# Substitutions in a minibinder against a Chlorobiales 2Fe-2S ferredoxin-type protein

The site on this 2Fe-2S ferredoxin-type domain-containing protein from Chlorobiales poses a mixed chemical problem. Its loops present hydrophobic side chains among cysteines, threonines and exposed backbone, with charged residues on either side. A binder has to cover the nonpolar surface while accommodating the polar groups around it.

Target sequence: MRIEITVRYGNGKEKCVTIETENVTQRSLQDLALDEGVQIGGACGGIGLCTTCRVQVTRGAEHLPPLTRAEKEFLAQKLLNSQERLACQIAPQSDLSVVLDK

Starting minibinder, 78 residues: SLSIREIARRVIKAAYDTADYFIKKGKDKKEIEEFKDKASSFEKDIDTNDFDDEDELDDKILKFARPFNIFIRKFEDN

Predicted complex (target, then binder):
Amino acid sequence: MRIEITVRYGNGKEKCVTIETENVTQRSLQDLALDEGVQIGGACGGIGLCTTCRVQVTRGAEHLPPLTRAEKEFLAQKLLNSQERLACQIAPQSDLSVVLDK
Amino acid sequence: SLSIREIARRVIKAAYDTADYFIKKGKDKKEIEEFKDKASSFEKDIDTNDFDDEDELDDKILKFARPFNIFIRKFEDN
């Protein structure tokens, strides 16, 4: 399984991080990114009730778990868009590419 | 694993910490204090009520998460 994280900065610079793992994991994308030195939000400590950990999914969205109840609410209120997920609420099960803006 | 009450307390702490951060960044203090009042009201509701089931408490947490995230989105870019 290959996970790609693209971090976009306001100055036009990008940082790309690739994570390769052999196993299905219960670890969230937020936690996996942090192991690689990439902080994705964290205001609520990964409990899925804040949008600070939102990421845009560019590849692999079809293999992600269903939207959580909170994600459905945030989508309905336009606090997320249809291409975004909360990184703390997704444990990658297959190849995934995401973008976050810093 | 975290109980539903512990999740509520973490969201409350996150709300206060976020509000204090925005005050330190010089954001509109009146609007931040109005949000802190909402957080305080939610905290009192959690502290003073015994909920019949976890679904009722979970619904109240999500109901607070809405204004909290509107508040975050309003001030994170200002």

All structures and binding outcomes here are computed, and none comes from an assay.

At the start, binder helix 1 lies against target C44, I47 and L49. Helix 3 supplies the rest of the interface, running from salt bridges with target R69, across target F74 and T51, to target R54. The starting design is the first running best.

## Design 1: D58→E

With binder D58→E, the design comes out behind in the prediction. The aspartate forms a salt bridge with target R69, and glutamate keeps that charge on a longer chain. The variant cannot be placed reliably, so its contacts offer no explanation.

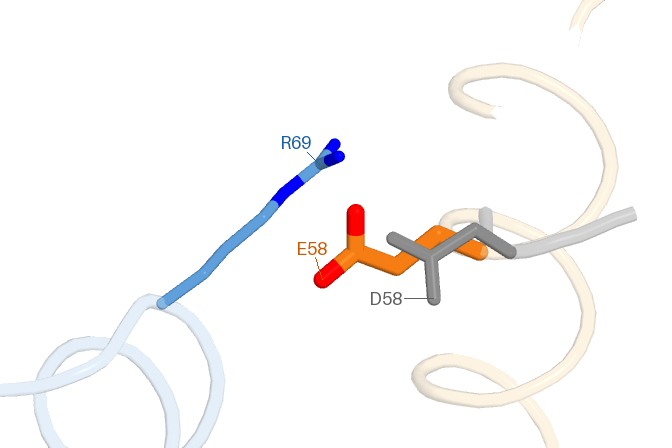
Binder D58→E beside target R69, with the old side chain in gray, the new one in orange and the target in blue. Dashes in these pictures mark polar contacts in a single prediction; some don't hold up in repeat predictions, and the text doesn't count them.

## Design 2: I7→H and D59→S

Together, binder I7→H and D59→S are expected to reduce affinity. I7 only grazes target I47 and L49, while D59 pairs with target R69. Serine gives up that charge and histidine adds polarity near a hydrophobic loop. No dependable pose emerges, and either substitution could be responsible.

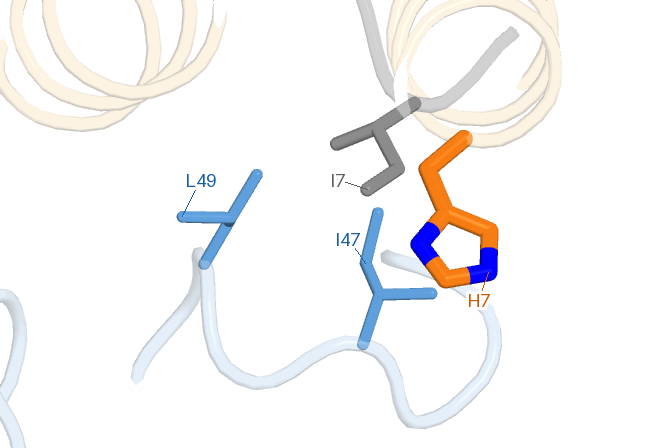
Binder I7→H with target I47 and L49.

## Design 3: R66→S and N69→Q

The modelled interaction gets weaker with binder R66→S and N69→Q. R66 rests against target Q77. Binder N69 hydrogen-bonds to the backbone of target L49 and T51 and to the T51 side chain, nestling among target C50, F74 and L79. Glutamine may be too long for that niche, but the pose is uncertain and the two effects cannot be separated.

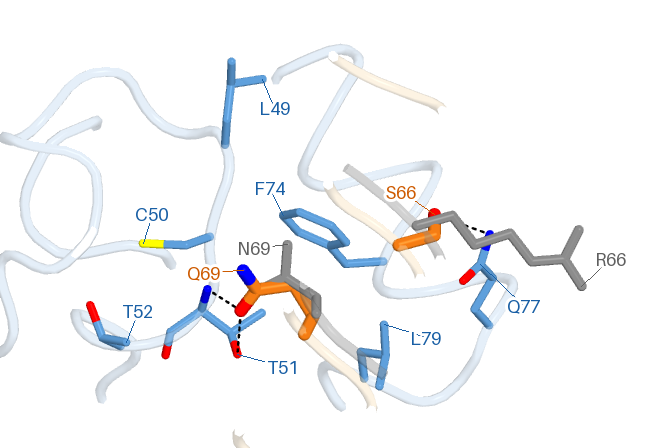
Binder R66→S and N69→Q with target L49, C50, T51, T52, F74, Q77 and L79.

## Design 4: N69→M

Binder N69→M is expected to give a weaker binder, and its placement is unresolved. Methionine is longer than asparagine and lacks the amide that bonds to the target loop, so crowding, lost polarity or both may contribute.

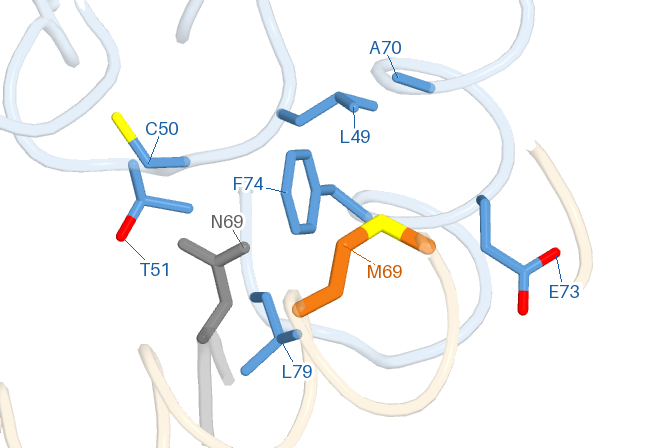
Binder N69→M among target residues including L49, C50, T51, F74 and L79.

## Design 5: L62→Y

Binder L62→Y falls behind the running best in the prediction. Leucine lies along a target helix, against R69, A70 and E73. A rigid phenol ring may fit that surface poorly, though there is no trustworthy pose to confirm it.

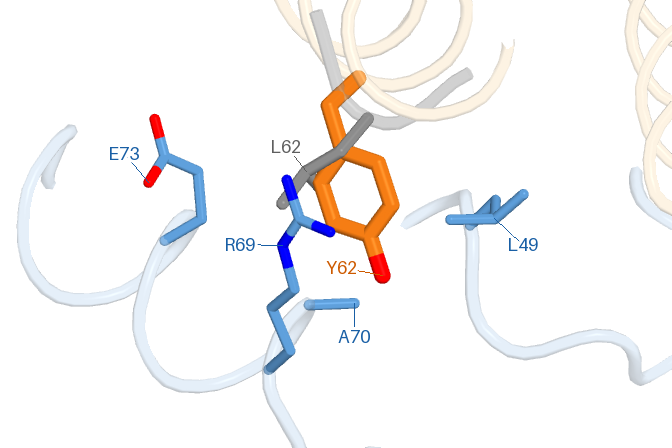
Binder L62→Y with target L49, R69, A70 and E73.

## Design 6: L62→T

Binder L62→T also weakens the modelled interaction and leaves the binding mode unclear. Threonine is shorter and more polar than leucine, and probably covers less of target A70 and the aliphatic stems of target R69 and E73.

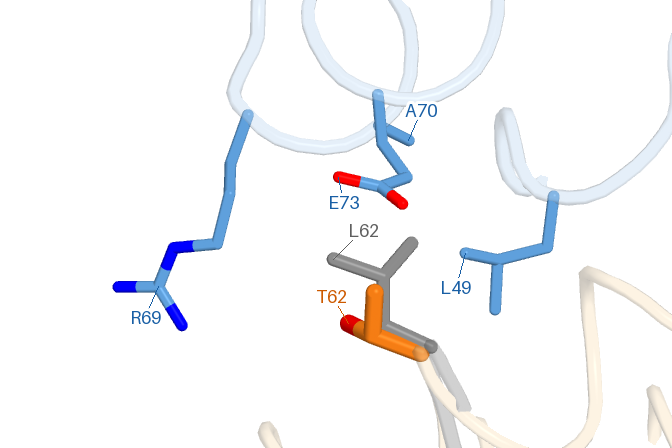
Binder L62→T with target L49, R69, A70 and E73.

## Design 7: R66→N

Binder R66→N is expected to enhance affinity greatly. Where arginine leans only on target Q77, asparagine keeps that contact and also lies against target E73, forming a hydrogen bond with it. A compact side chain seems to settle against this helix better than a long one, even though arginine's charge might look suited to the glutamate. This design becomes the running best.

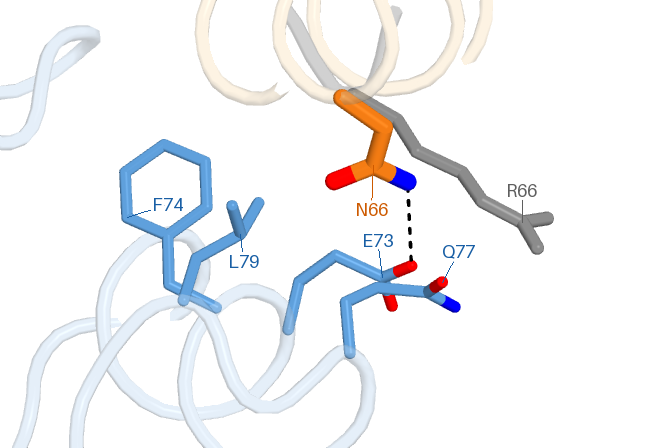
Binder R66→N with target E73, F74, Q77 and L79.

## Design 8: D37→K

Adding binder D37→K leaves predicted affinity about the same. The position is on helix 2, and neither side chain makes a lasting target contact, which probably explains why the charge reversal matters so little. It is not carried forward.

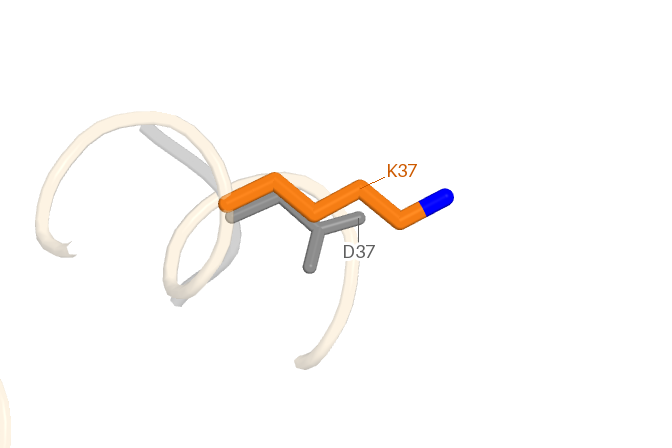
Binder D37→K, with no target residue close enough to draw.

## Design 9: R73→D

With binder R73→D, the design comes out far behind in the prediction and has no reliable pose. The arginine lies against target R54 despite their like charges, and hydrogen-bonds to the backbone of target L79. Aspartate offers a complementary charge but cannot donate that bond, suggesting that reach and hydrogen bonding outweigh simple charge matching here.

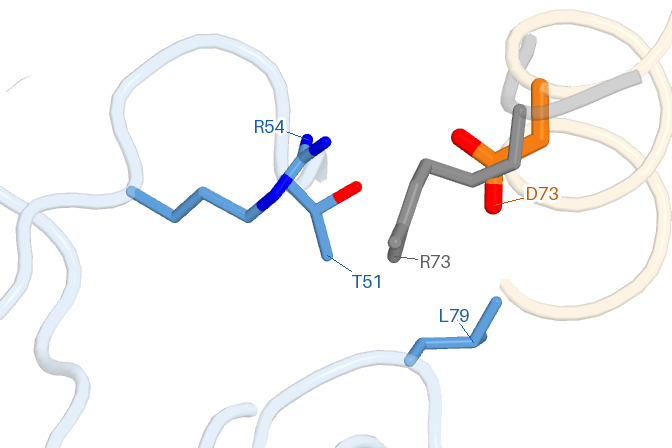
Binder R73→D with target T51, R54 and L79.

## Design 10: F68→K

Binder F68→K is expected to reduce affinity sharply. The phenylalanine only brushes target L49 and C50, too little to explain the loss, and the variant cannot be positioned with confidence. The ring may support the binder's own helix packing, where a charge would be costly.

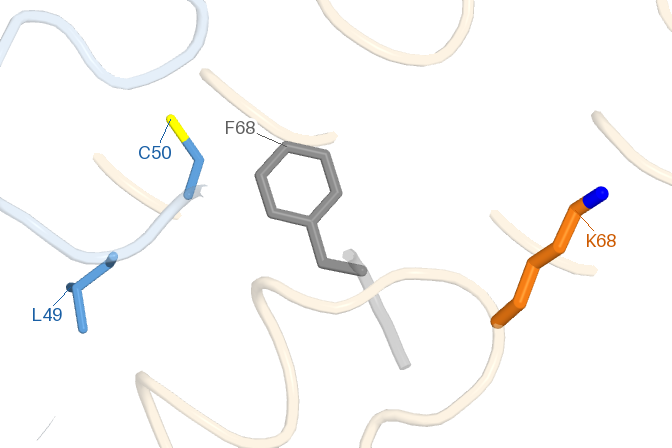
Binder F68→K, laid onto the earlier design's pose, with target L49 and C50.

## Design 11: I7→K and N66→V

The modelled interaction gets stronger with binder I7→K and N66→V. Lysine settles against target L49, which isoleucine only skims. Valine gives up the hydrogen bond to target E73 but stays against both E73 and Q77, so that bond appears dispensable. Binder R73 also gains a hydrogen bond to target T51 and packing against target L79. Neither substitution can be credited alone, and both pass into the new running best.

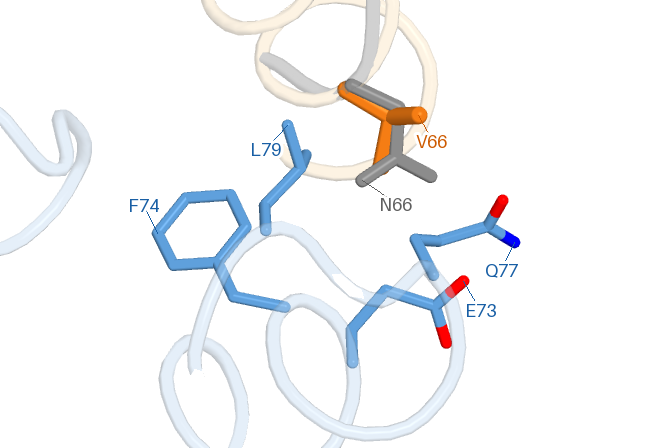
Binder N66→V with target E73, F74, Q77 and L79.

## Design 12: D58→E and N69→T

Binder D58→E with N69→T comes out roughly level in the prediction. E58 keeps the salt bridge to target R69 and adds packing there. Threonine touches target T51 and L79 but loses asparagine's hydrogen bonds. Elsewhere, binder D55 gains a salt bridge and a backbone hydrogen bond with target R69, and binder V66 reaches target F74. Binder A14 and E76 lose their contacts with target C44 and R54, respectively.

These gains and losses may cancel. E58 is tolerated here, unlike in design 1, so its effect seems to depend on context. Neither substitution is kept.

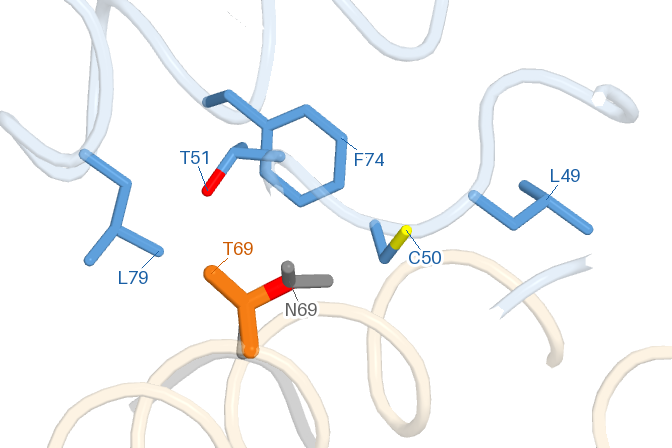
Binder N69→T with target L49, C50, T51, F74 and L79.

## Design 13: K24→R

Binder K24→R makes no appreciable difference to the modelled interaction. It preserves the charge at a helix 1 position where neither residue steadily meets the target. K24 stays.

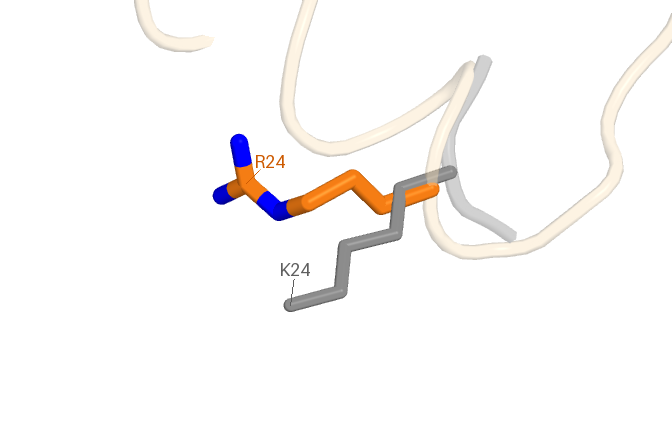
Binder K24→R, with no target residue near enough to show.

## Design 14: A65→L

The design with binder A65→L is expected to be a much weaker binder. Both side chains touch target L49 and F74, but with leucine, binder I61 loses its packing on target L49, binder N69 its bond to that residue's backbone, and binder R73 its bond to target T51. The extra bulk probably props helix 3 away from the loop.

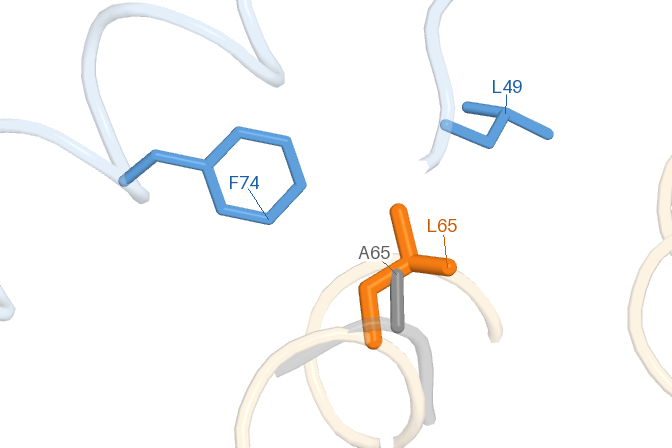
Binder A65→L with target L49 and F74.

## Design 15: K7→M

Predicted affinity holds steady with binder K7→M. Lysine's packing on target L49 gives way to glancing contact with target I47 and L49, suggesting that neither that packing nor the charge is essential. The running best retains K7.

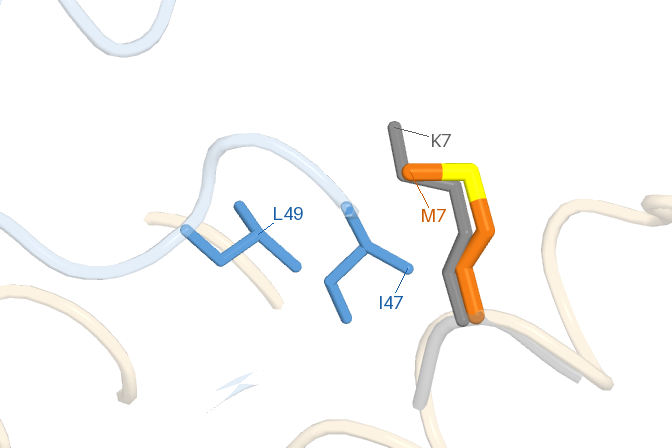
Binder K7→M with target I47 and L49.

## Design 16: I61→L

Binder I61→L is about even with the running best in the prediction. Both isomers rest on target L49, so this hydrophobic contact appears to accept either branching pattern. I61 remains.

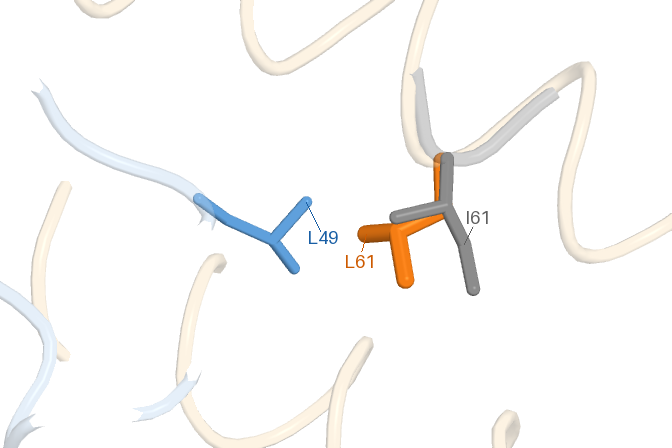
Binder I61→L with target L49.

## Design 17: L62→S and R73→L

The modelled interaction gets far weaker with binder L62→S and R73→L. Serine still meets target R69 but loses target A70 and E73. Leucine at 73 cannot hydrogen-bond to target T51 or L79 and scarcely reaches target R54 and L79. Binder N69 also loses contact with target L79. Both parts of helix 3 lose interactions, and the cost cannot be apportioned.

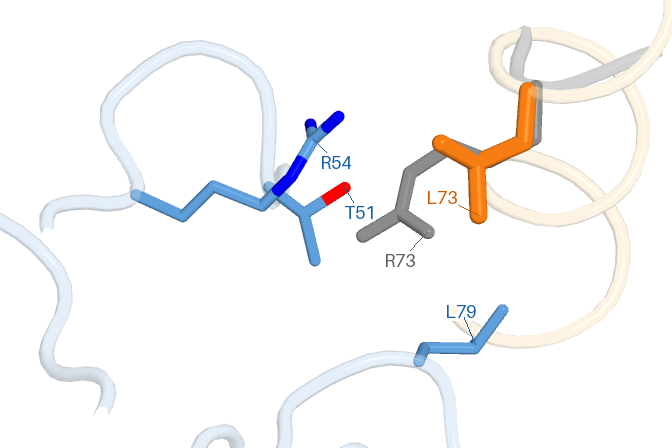
Binder R73→L with target T51, R54 and L79.

## Design 18: V11→L and A14→S

Binder V11→L and A14→S are expected to leave affinity essentially unchanged. Leucine covers target L49 as valine does, while serine trades alanine's contact with target C44 for a hydrogen bond to the backbone of target A43. The pair is not carried forward.

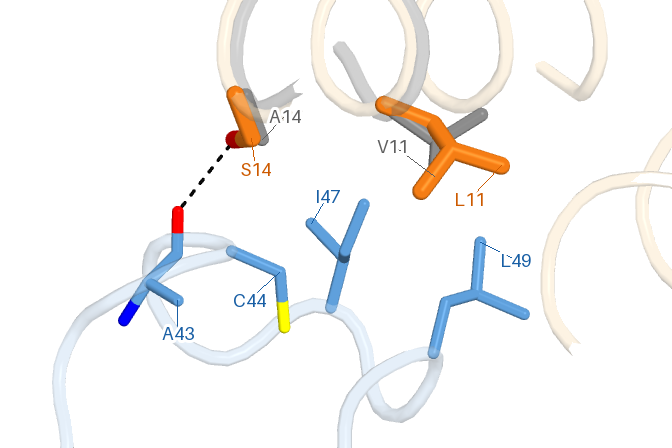
Binder V11→L and A14→S with target A43, C44, I47 and L49.

## Design 19: L62→F

Binder L62→F comes out behind in the prediction. The ring keeps target R69 and A70 and reaches target L49, but loses target E73. Binder A65 also parts from target F74, and binder R73 loses its bond to target T51. The larger side chain may shift how helix 3 sits.

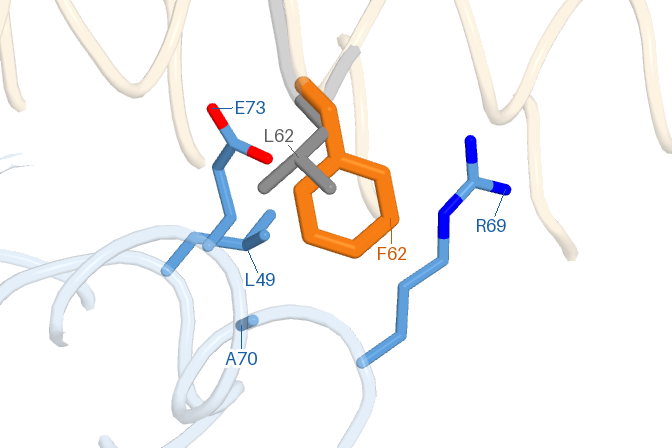
Binder L62→F with target L49, R69, A70 and E73.

## What the target wants from a binder

Design 11 is the overall best. It carries I7→K and R66→V relative to the start, comes out far ahead of it in the prediction, and has a confidently modelled interface.

Final sequence: SLSIREKARRVIKAAYDTADYFIKKGKDKKEIEEFKDKASSFEKDIDTNDFDDEDELDDKILKFAVPFNIFIRKFEDN

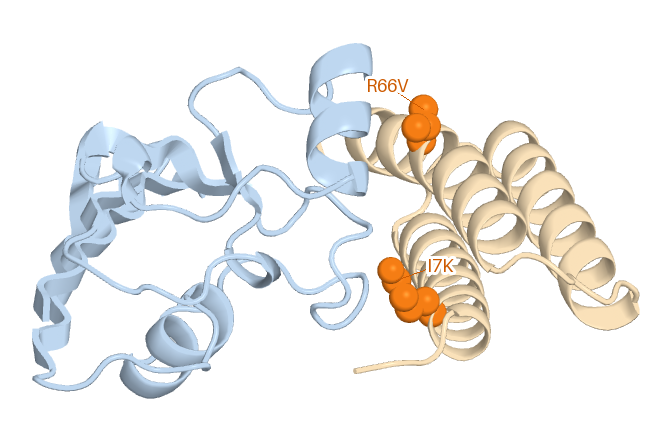
The final complex, with the target in pale blue, the binder in pale orange and the side chains that differ from the start as orange spheres.

The predictions favor an interface carried by a closely seated helix 3. On the binder, that means leucine at 62 against the target helix, a small alanine at 65 against target L49 and F74, and a compact valine or asparagine at 66 beside target E73 and Q77. They also favor keeping binder F68, and binder R73 with its hydrogen bonds to target T51 and L79. Asparagine at binder 69 suits the target loop, although threonine is tolerated alongside E58. Acidic binder residues 58, 59 and 76 flank this core and pair with the target's arginines. Binder positions 7, 11, 14 and 61 appear to allow some variation.

The predictions argue against aromatic or small polar residues at binder 62, bulk at 65, arginine at 66, lysine at 68, longer side chains at 69, and replacing R73 merely to match the charge of target R54.